# Reading a nanobody interface on a HicA toxin

The target is a bacterial HicA-family toxin, the toxic partner in a toxin-antitoxin addiction module. Its site spans strands that expose hydrophobic side chains and a neighbouring helical surface rich in polar and positively charged groups.

Target sequence: MKTPVLKSNQVVKKLKRAGFCKYHQKGSHLVMKHESDKRMCVVPIHQGKDIPRPTLKNIIAKQAKLSIKEFINL

Starting nanobody: QVQLQESGGGLVQAGGSLRLSCTTSGFTSSIFALSWFRQAPGEEREFVGRIFPLVNLTRYADSVKGRFTISRDNAKNTFYLQMNSLKTEDTAVYYCAAALLGEDQDYWGQGTQVTVSS

Predicted structure:
């Protein structure tokens, strides 16, 4: 299943549905922390631009520990 | 090209201390996580500890909490594993690893041997 093309705000909304909360912002990077299991995600915030697919795949698979299917369904 | 190199391994008596270093270079994006793993012969690789540099937050495996500490020296592009109160079960090859923002691939060092004798 291919990594979707999404903007930063869409990715943040999906991560919130997965239980992540905004934790800290350092420059253009939003750090999100999972409420109960200590997972961390870093989302680049670039207004109006899609997140590059390799970056989003890294966020989904490596950082959030989700499959592409799970993430799409959020 | 991203390179990680461990150093500081060796032979140490139980109850002793040892500090491992991981020197990093060649990264093309910000670091998401810097981690230590270990592998004893015949065993699967085991997570030891991790630091998230953007927030300076550390995590440790239960087996090492209170005994091991991760720290960084940004000026030297190096992060460390301070290992105290060493036990024979800490004997393993220790690997450092980096996960970069925007990349799928993890980067690994070649490992450094730690041997804890009774």
């Amino acid at each position: 299943m291919k990594t979707p093309v999404l903007k930063s705000n869409q990715v943040v909304k999906k991560l919130k549905r997965a239980g992540f909360c905004k934790y800290h912002q350092k420059g253009s990077h939003l750090v999100m922390k999972h409420e109960s299991d200590k997972r961390m995600c870093v989302v680049p915030i670039h207004q109006g631009k899609d997140i590059p697919r390799p970056t989003l795949k890294n966020i989904i698979a490596k950082q959030a520990k989700l499959s592409i299917k799970e993430f799409i369904n959020l | 090209q991203v390179q990680l190199q461990e150093s500081g391994g060796g032979l140490v008596q139980a109850g002793g201390s040892l500090r491992l270093s991981c020197t990093t270079s060649g990264f093309t994006s910000s670091i998401f996580a810097l981690s230590w793993f270990r592998q004893a012969p015949g065993e699967e690789r085991e997570f030891v500890g991790r630091i998230f540099p953007l927030v300076n937050l550390t995590r440790y495996a239960d087996s090492v909490k209170g005994r091991f500490t991760i720290s960084r020296d940004n000026a030297k592009n190096t992060f460390y594993l301070q290992m105290n109160s060493l036990k024979t079960e800490d004997t393993a090859v220790y690997y450092c690893a980096a996960a970069l923002l925007g990349e799928d691939q993890d980067y690994w060092g070649q490992g450094t041997q730690v041997t804890v004798s009774s």

Numbering runs sequentially along each chain, without an antibody numbering scheme. The structures and binding outcomes here are predictions, with no affinity measurements behind them.

At the start, the binder's CDR1 and CDR2 loops cover the strands around target V31, M40 and V42, while CDR3 reaches target K57, N58 and K62 on the helical side. Each variant is made from, and compared with, the best design so far, called the reference.

## The strand face and its rim

Problem: Does V55Y help or harm predicted binding?

Solution: It harms it greatly. Binder V55 nestles against target Y23, H24 and V31, and with tyrosine there is no reliable bound model. The larger ring probably overfills a space suited to valine.

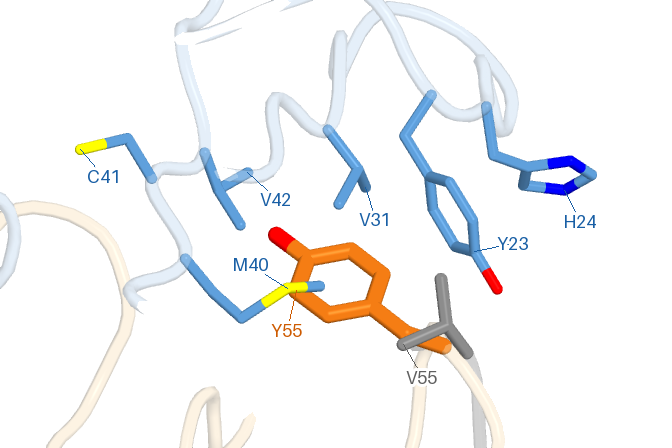
V55Y overlaid on the reference pose, with the old side chain gray, the new one orange and target residues, including Y23, H24 and V31, blue. Here and below, any dashes link polar atoms that lie close in one sampled model; some don't hold up in repeat predictions, and the text doesn't count them.

Problem: If we introduce F52L/L54F, should we expect improvement?

Solution: No, expect a steep decline. Binder F52 rests on target M40, and binder L54 on target V31 and V42. The swap preserves composition but leaves no convincing complex, suggesting that shape matters as well as hydrophobicity.

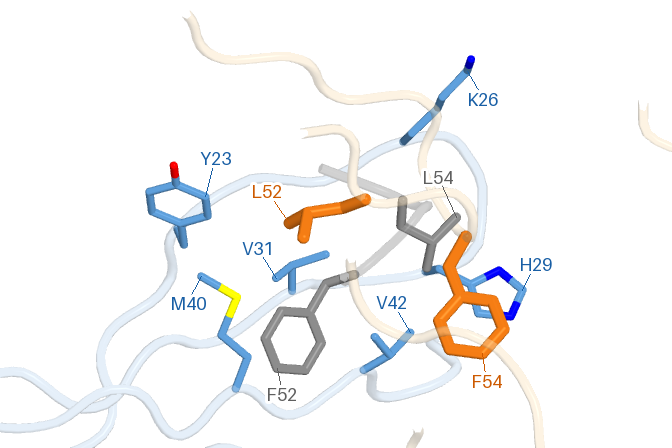
F52L/L54F beside target V31, M40 and V42.

Problem: Would L101Y be worth keeping?

Solution: No, predicted binding falls sharply. Binder L101 lies against target H29 and V42. Tyrosine's placement is uncertain, but its rigid ring and hydroxyl may fit poorly there.

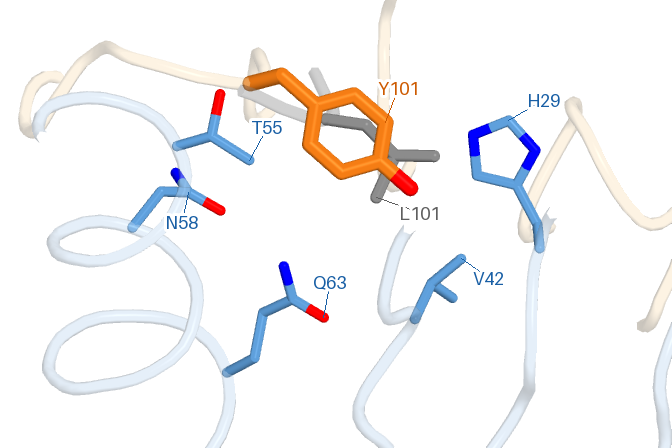
L101Y with target H29, V42 and N58.

Problem: Is binding predicted to be better with F52I?

Solution: No, far worse. Binder F52 offers target M40 an aromatic face, a favorable partner for methionine's sulfur. Smaller, branched isoleucine probably cannot reproduce that contact.

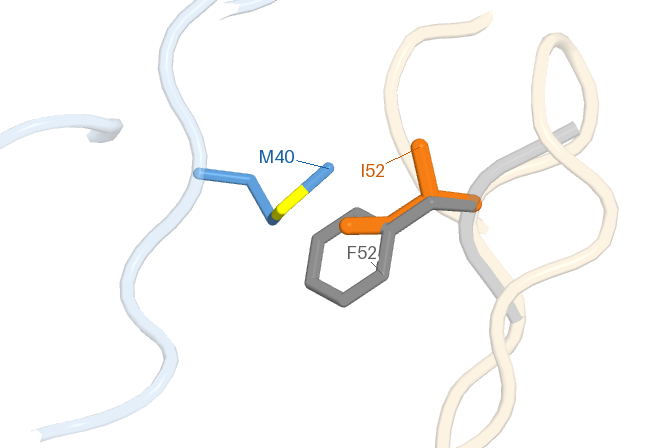
F52I overlaid on the reference pose beside target M40.

Problem: Plainly put, does R59D help or harm?

Solution: It harms predicted binding badly. Binder R59 leans on target K38, so an acid might seem welcome. Aspartate is much shorter, however, and may be repelled by target D37. Without a dependable bound structure, that remains conjecture.

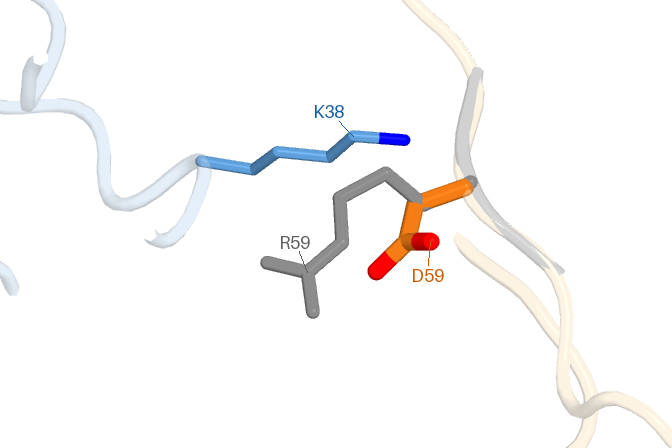
R59D overlaid on the reference pose beside target K38.

## CDR3, the helical side and the neighbouring strands

Problem: Should we expect E103R/D104R to improve the binder?

Solution: No, expect a large decline. Binder E103 makes a backbone hydrogen bond to target N58, while binder D104 makes one to target K62 and a salt bridge with target K57. Two arginines plausibly repel those lysines, though their separate effects are unknown.

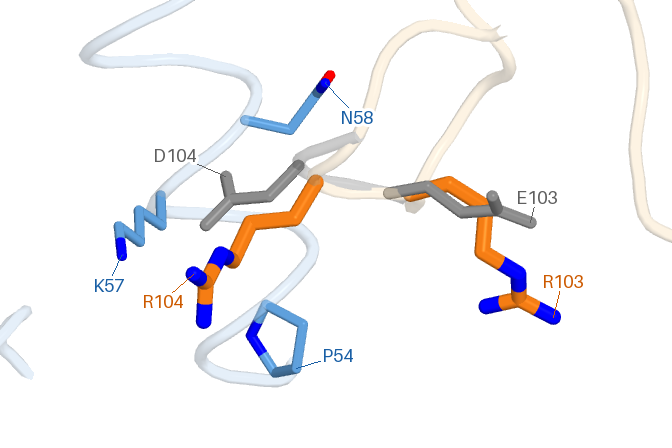
E103R/D104R overlaid on the reference pose near target P54, K57 and N58.

Problem: If F52L/G102N were adopted, would it be worth keeping?

Solution: No, modelled binding drops steeply. The pair removes the ring lying on target M40 and adds a polar side chain where binder G102 only grazes target P54, T55 and N58. F52I makes the lost ring a likely cause, but asparagine may contribute. The starting design remains the reference.

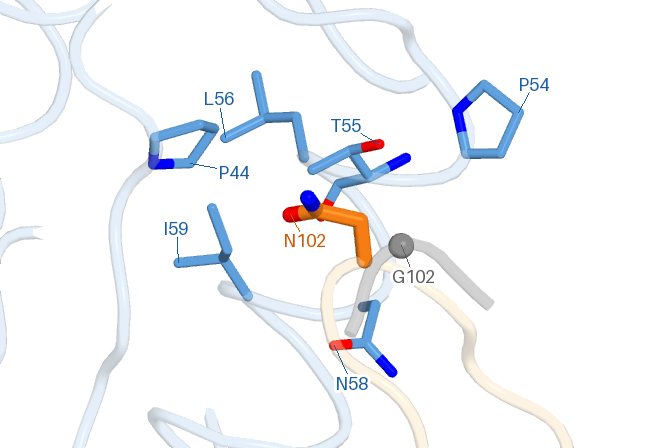
G102N overlaid on the reference pose near target P54, T55 and N58.

Problem: Does the nanobody bind better with L101I/D104L?

Solution: Yes, it is predicted to, and this variant becomes the reference. Binder I101 keeps target V42 but loses H29. Binder L104 gives up the salt bridge, lies against target K57 and N58, and retains the backbone hydrogen bond to K62. Leucine may suit the hydrocarbon stem of lysine.

Elsewhere, target H29 gains a hydrogen bond from binder S30 and packing from binder L54, and binder L100 adds a backbone hydrogen bond to target N58. This comparison cannot divide the credit between the substitutions.

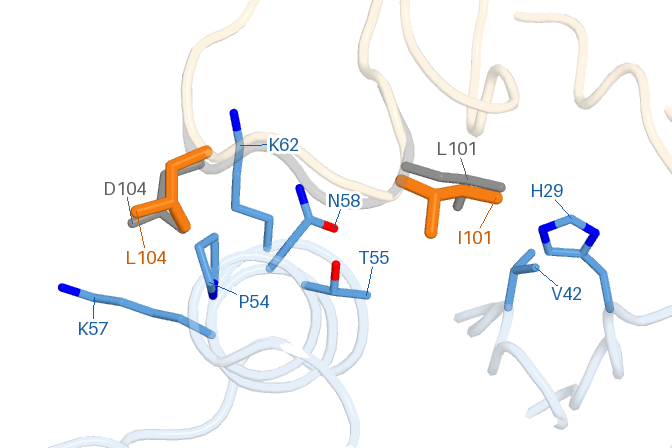
L101I/D104L among target H29, V42, K57, N58 and K62.

Problem: Does L57F/G102Y help or harm?

Solution: It helps predicted binding, and both substitutions carry forward. Binder F57 keeps target M40 and also reaches K33. Where glycine made little contact, binder Y102 hydrogen-bonds to target H29 and presses against P44 and T55. Binder I101 gains a backbone hydrogen bond to target N58.

The broader coverage apparently outweighs the losses: binder S30 no longer bonds to target H29, and binder R59 loses its packing and hydrogen bond with target K38.

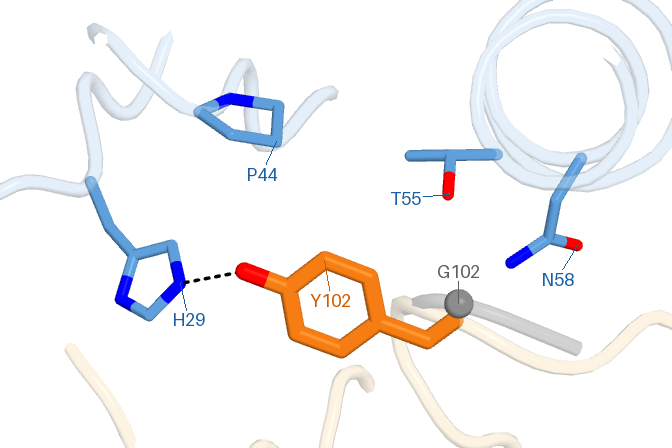
G102Y with target H29, P44, T55 and N58.

Problem: If we now introduce I101L, should we expect improvement?

Solution: Yes, improvement is expected, and the reference takes back leucine. Binder L101 regains target H29 alongside V42. Binder Y102 adds packing against target H29 and I59 and a hydrogen bond to the V42 backbone. Binder positions 100 and 101 lose their backbone bonds to target N58, and binder L54 loses target V31.

Leucine's shape seems the better fit. That points to D104L as the useful half of L101I/D104L, although the surroundings have since changed.

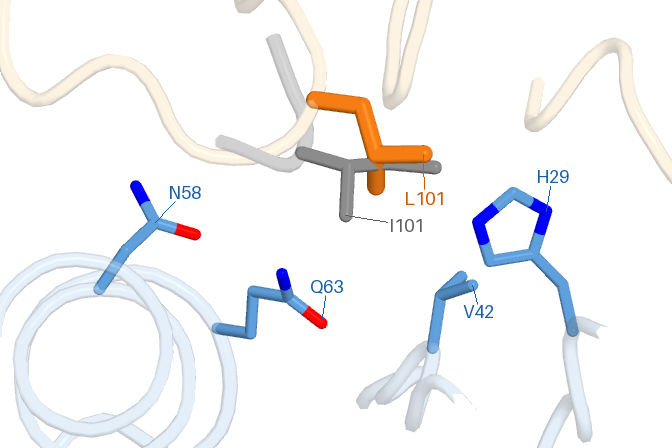
I101L with target H29, V42 and N58.

Problem: Would A99D/Y102L be worth adopting?

Solution: No, predicted binding declines severely. Binder A99 only brushes target K62, whereas binder Y102 touches target H29, P44, T55, N58 and I59 and bonds to the V42 backbone. Losing the ring could be costly, as could partly burying an acid, and this variant cannot separate the two.

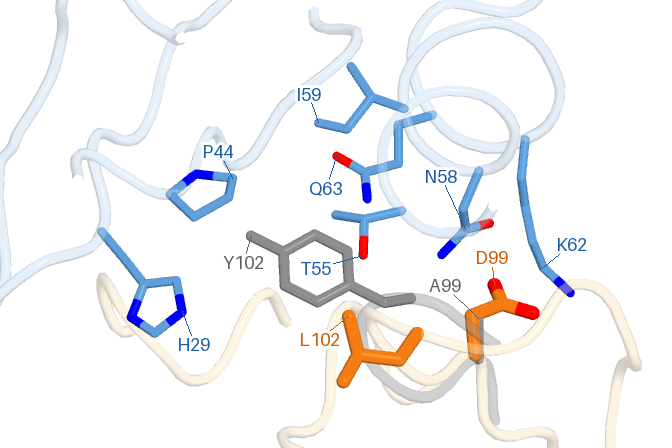
A99D/Y102L near target H29, P44, T55 and K62.

Problem: Is computed binding better with E103G?

Solution: Yes, better, and glycine joins the reference. Binder E103 bonds to target N58 and K62 through its backbone, and glycine keeps the N58 bond. Binder L104 also stops packing against target N58, so the contacts do not explain the gain. Glycine may let the loop adopt a less strained shape.

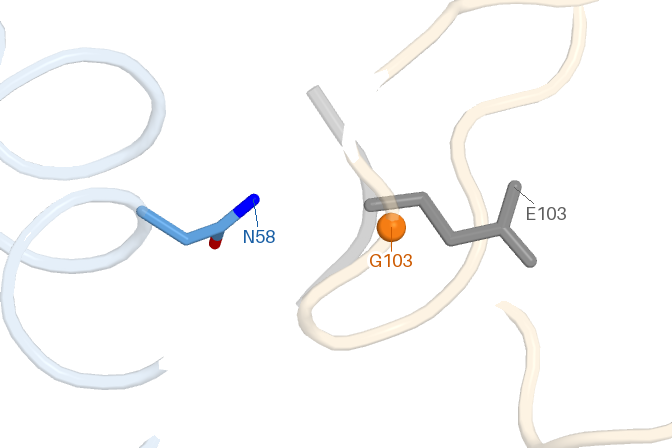
E103G beside target N58.

## Around the target's M40

Problem: Does F52W/V55L help or harm the binder?

Solution: It does great harm to predicted binding. Binder F52 meets target M40, and binder V55 meets target Y23, H24 and V31. Both replacements are larger, and no trustworthy complex emerges, perhaps because either one crowds the strands.

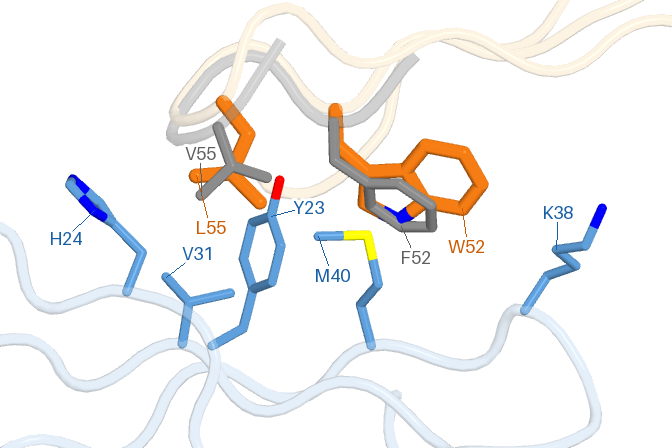
F52W/V55L with target Y23, H24, V31 and M40.

Problem: With R59G/L101N, should we expect a better binder?

Solution: No, expect a much poorer one. Binder R59 now only skims target D37 and K38, while binder L101 covers target V42. A polar amide against valine is a plausible penalty, though glycine could also loosen the binder's own structure.

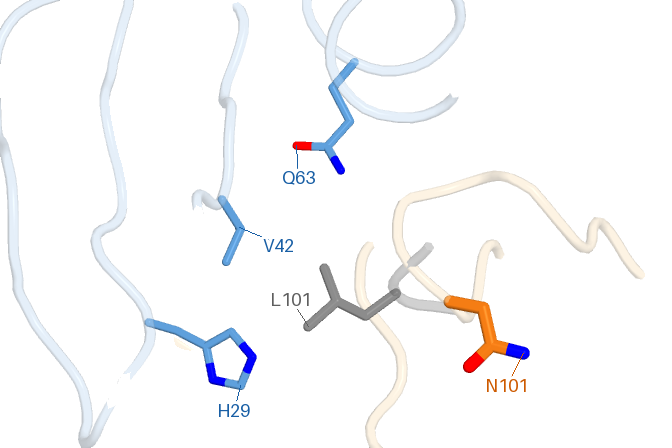
L101N overlaid on the reference pose near target H29, V42 and Q63.

Problem: Is F52K a substitution to keep?

Solution: No, modelled binding deteriorates sharply. Lysine puts a flexible, charged chain where a ring covered target M40. As with isoleucine, the loss of aromatic packing is the likely problem.

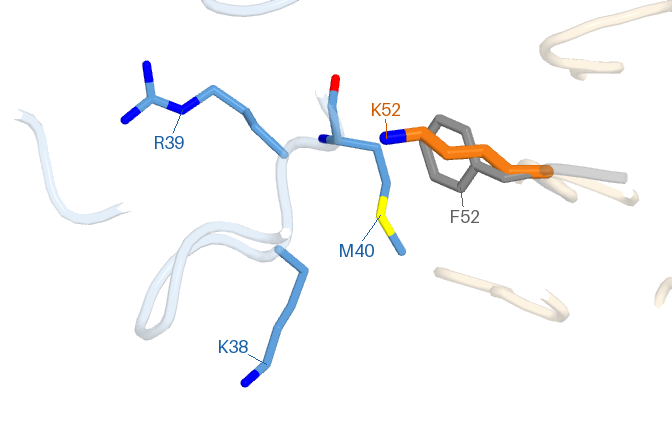
F52K overlaid on the reference pose near target K38, R39 and M40.

Problem: Does F57W give better predicted binding?

Solution: No, worse, though less drastically than the changes at binder position 52. Both rings touch target K33 and M40, but tryptophan trades target K38 for Y23. The larger ring seems to be accommodated in a less favorable position, and binder F57 stays.

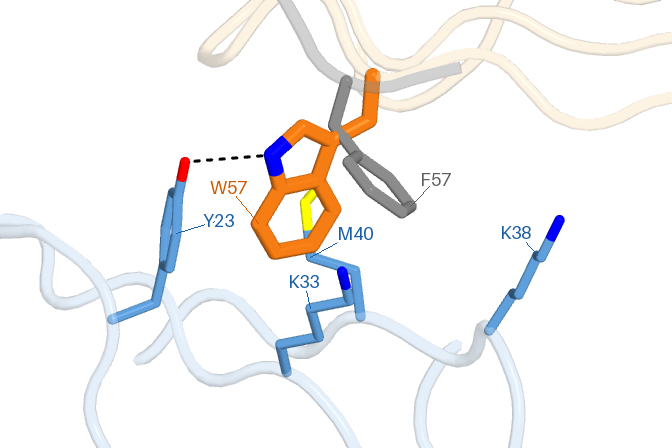
F57W among target Y23, K33, K38 and M40.

## Across the strands and helices

Problem: In plain terms, does F32N/L104I help or harm?

Solution: It harms computed binding severely. Binder F32 spans target M40, V42 and Q63, an area that small, polar asparagine is unlikely to cover. Isoleucine's branching might also disturb the backbone bond from binder position 104 to target K62, so neither substitution takes sole blame.

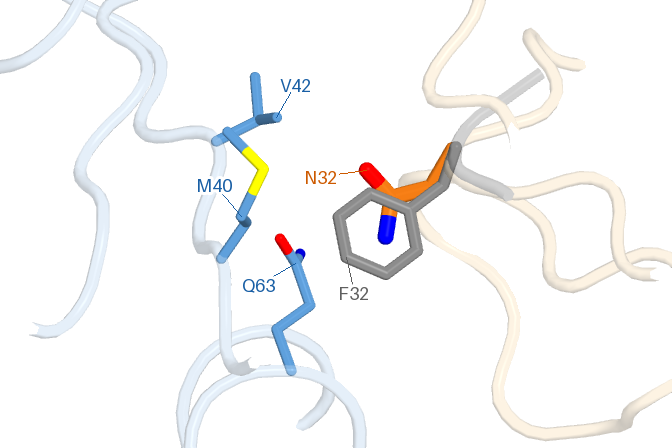
F32N with target M40, V42 and Q63.

Problem: If we introduce R59K/Y102L, should binding improve?

Solution: Yes, improvement is predicted, and the pair enters the reference. Binder K59 hydrogen-bonds to the backbone of target D37, which arginine scarcely touched. Binder L102 exchanges tyrosine's extensive contacts for packing against target P54. Meanwhile, binder L100 recovers its backbone bond to target N58, and binder L104 settles against target K57.

Neither substitution is tested alone, but leucine is evidently acceptable at 102. That casts suspicion on A99D in the earlier A99D/Y102L variant.

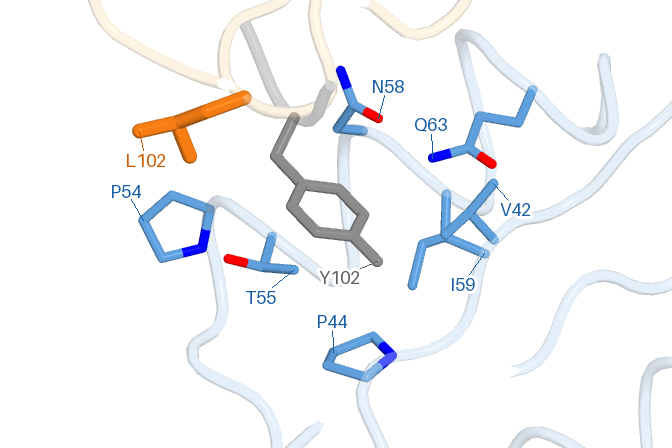
Y102L near target V42, P44, P54 and N58.

Problem: Would V55E/L101M be worth keeping for binding?

Solution: No, a large decline is predicted. Binder V55 sits against target Y23, H24 and V31, where glutamate would probably have to shed water without adequate compensation. Methionine may also fit target V42 less well than binder L101 does. With no reliable pose, either explanation remains open.

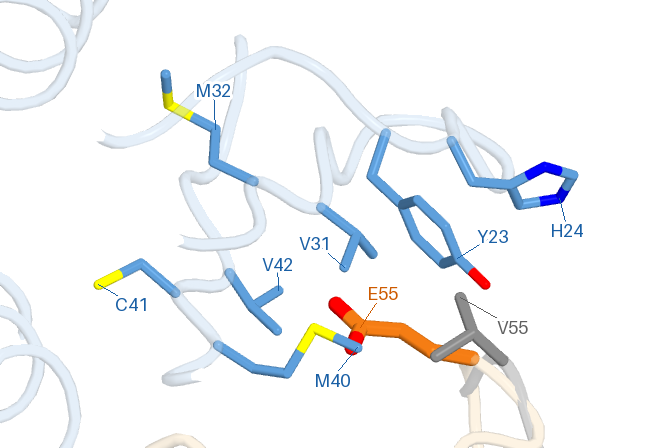
V55E overlaid on the reference pose near target Y23, H24 and V31.

## The whole interface

The best design overall carries L57F/R59K/G102L/E103G/D104L and is predicted to bind far better than the start, with a confidently modelled interface.

Final sequence: QVQLQESGGGLVQAGGSLRLSCTTSGFTSSIFALSWFRQAPGEEREFVGRIFPLVNFTKYADSVKGRFTISRDNAKNTFYLQMNSLKTEDTAVYYCAAALLLGLQDYWGQGTQVTVSS

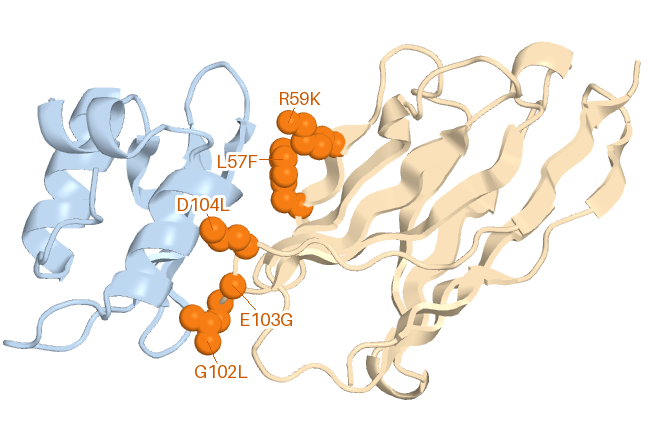
The final complex, with the target pale blue, the binder pale orange and side chains that differ from the start as orange spheres.

The predictions favor closely fitted hydrophobic side chains over the target's strands. Binder F32, F52 and F57 surround target M40, binder L54 and L101 cover target V42, and compact binder V55 fits against target Y23, H24 and V31. Single substitutions support phenylalanine at 52 and 57, valine at 55 and leucine at 101, while the evidence for 32 and 54 comes from paired changes.

On the helical side, they favor a CDR3 with leucines at 102 and 104 against target P54 and K57, and glycine between them. Backbone hydrogen bonds link this loop to target N58 and K62. Binder D106, never varied, supplies a salt bridge to target K62, and at the rim binder K59 reaches the backbone of target D37.

They argue against enlarging binder positions 55 and 101 to tyrosine, replacing F52, putting polar or charged groups on the hydrophobic patch, placing an acid at 59, or pointing a pair of arginines toward the target's helical lysines.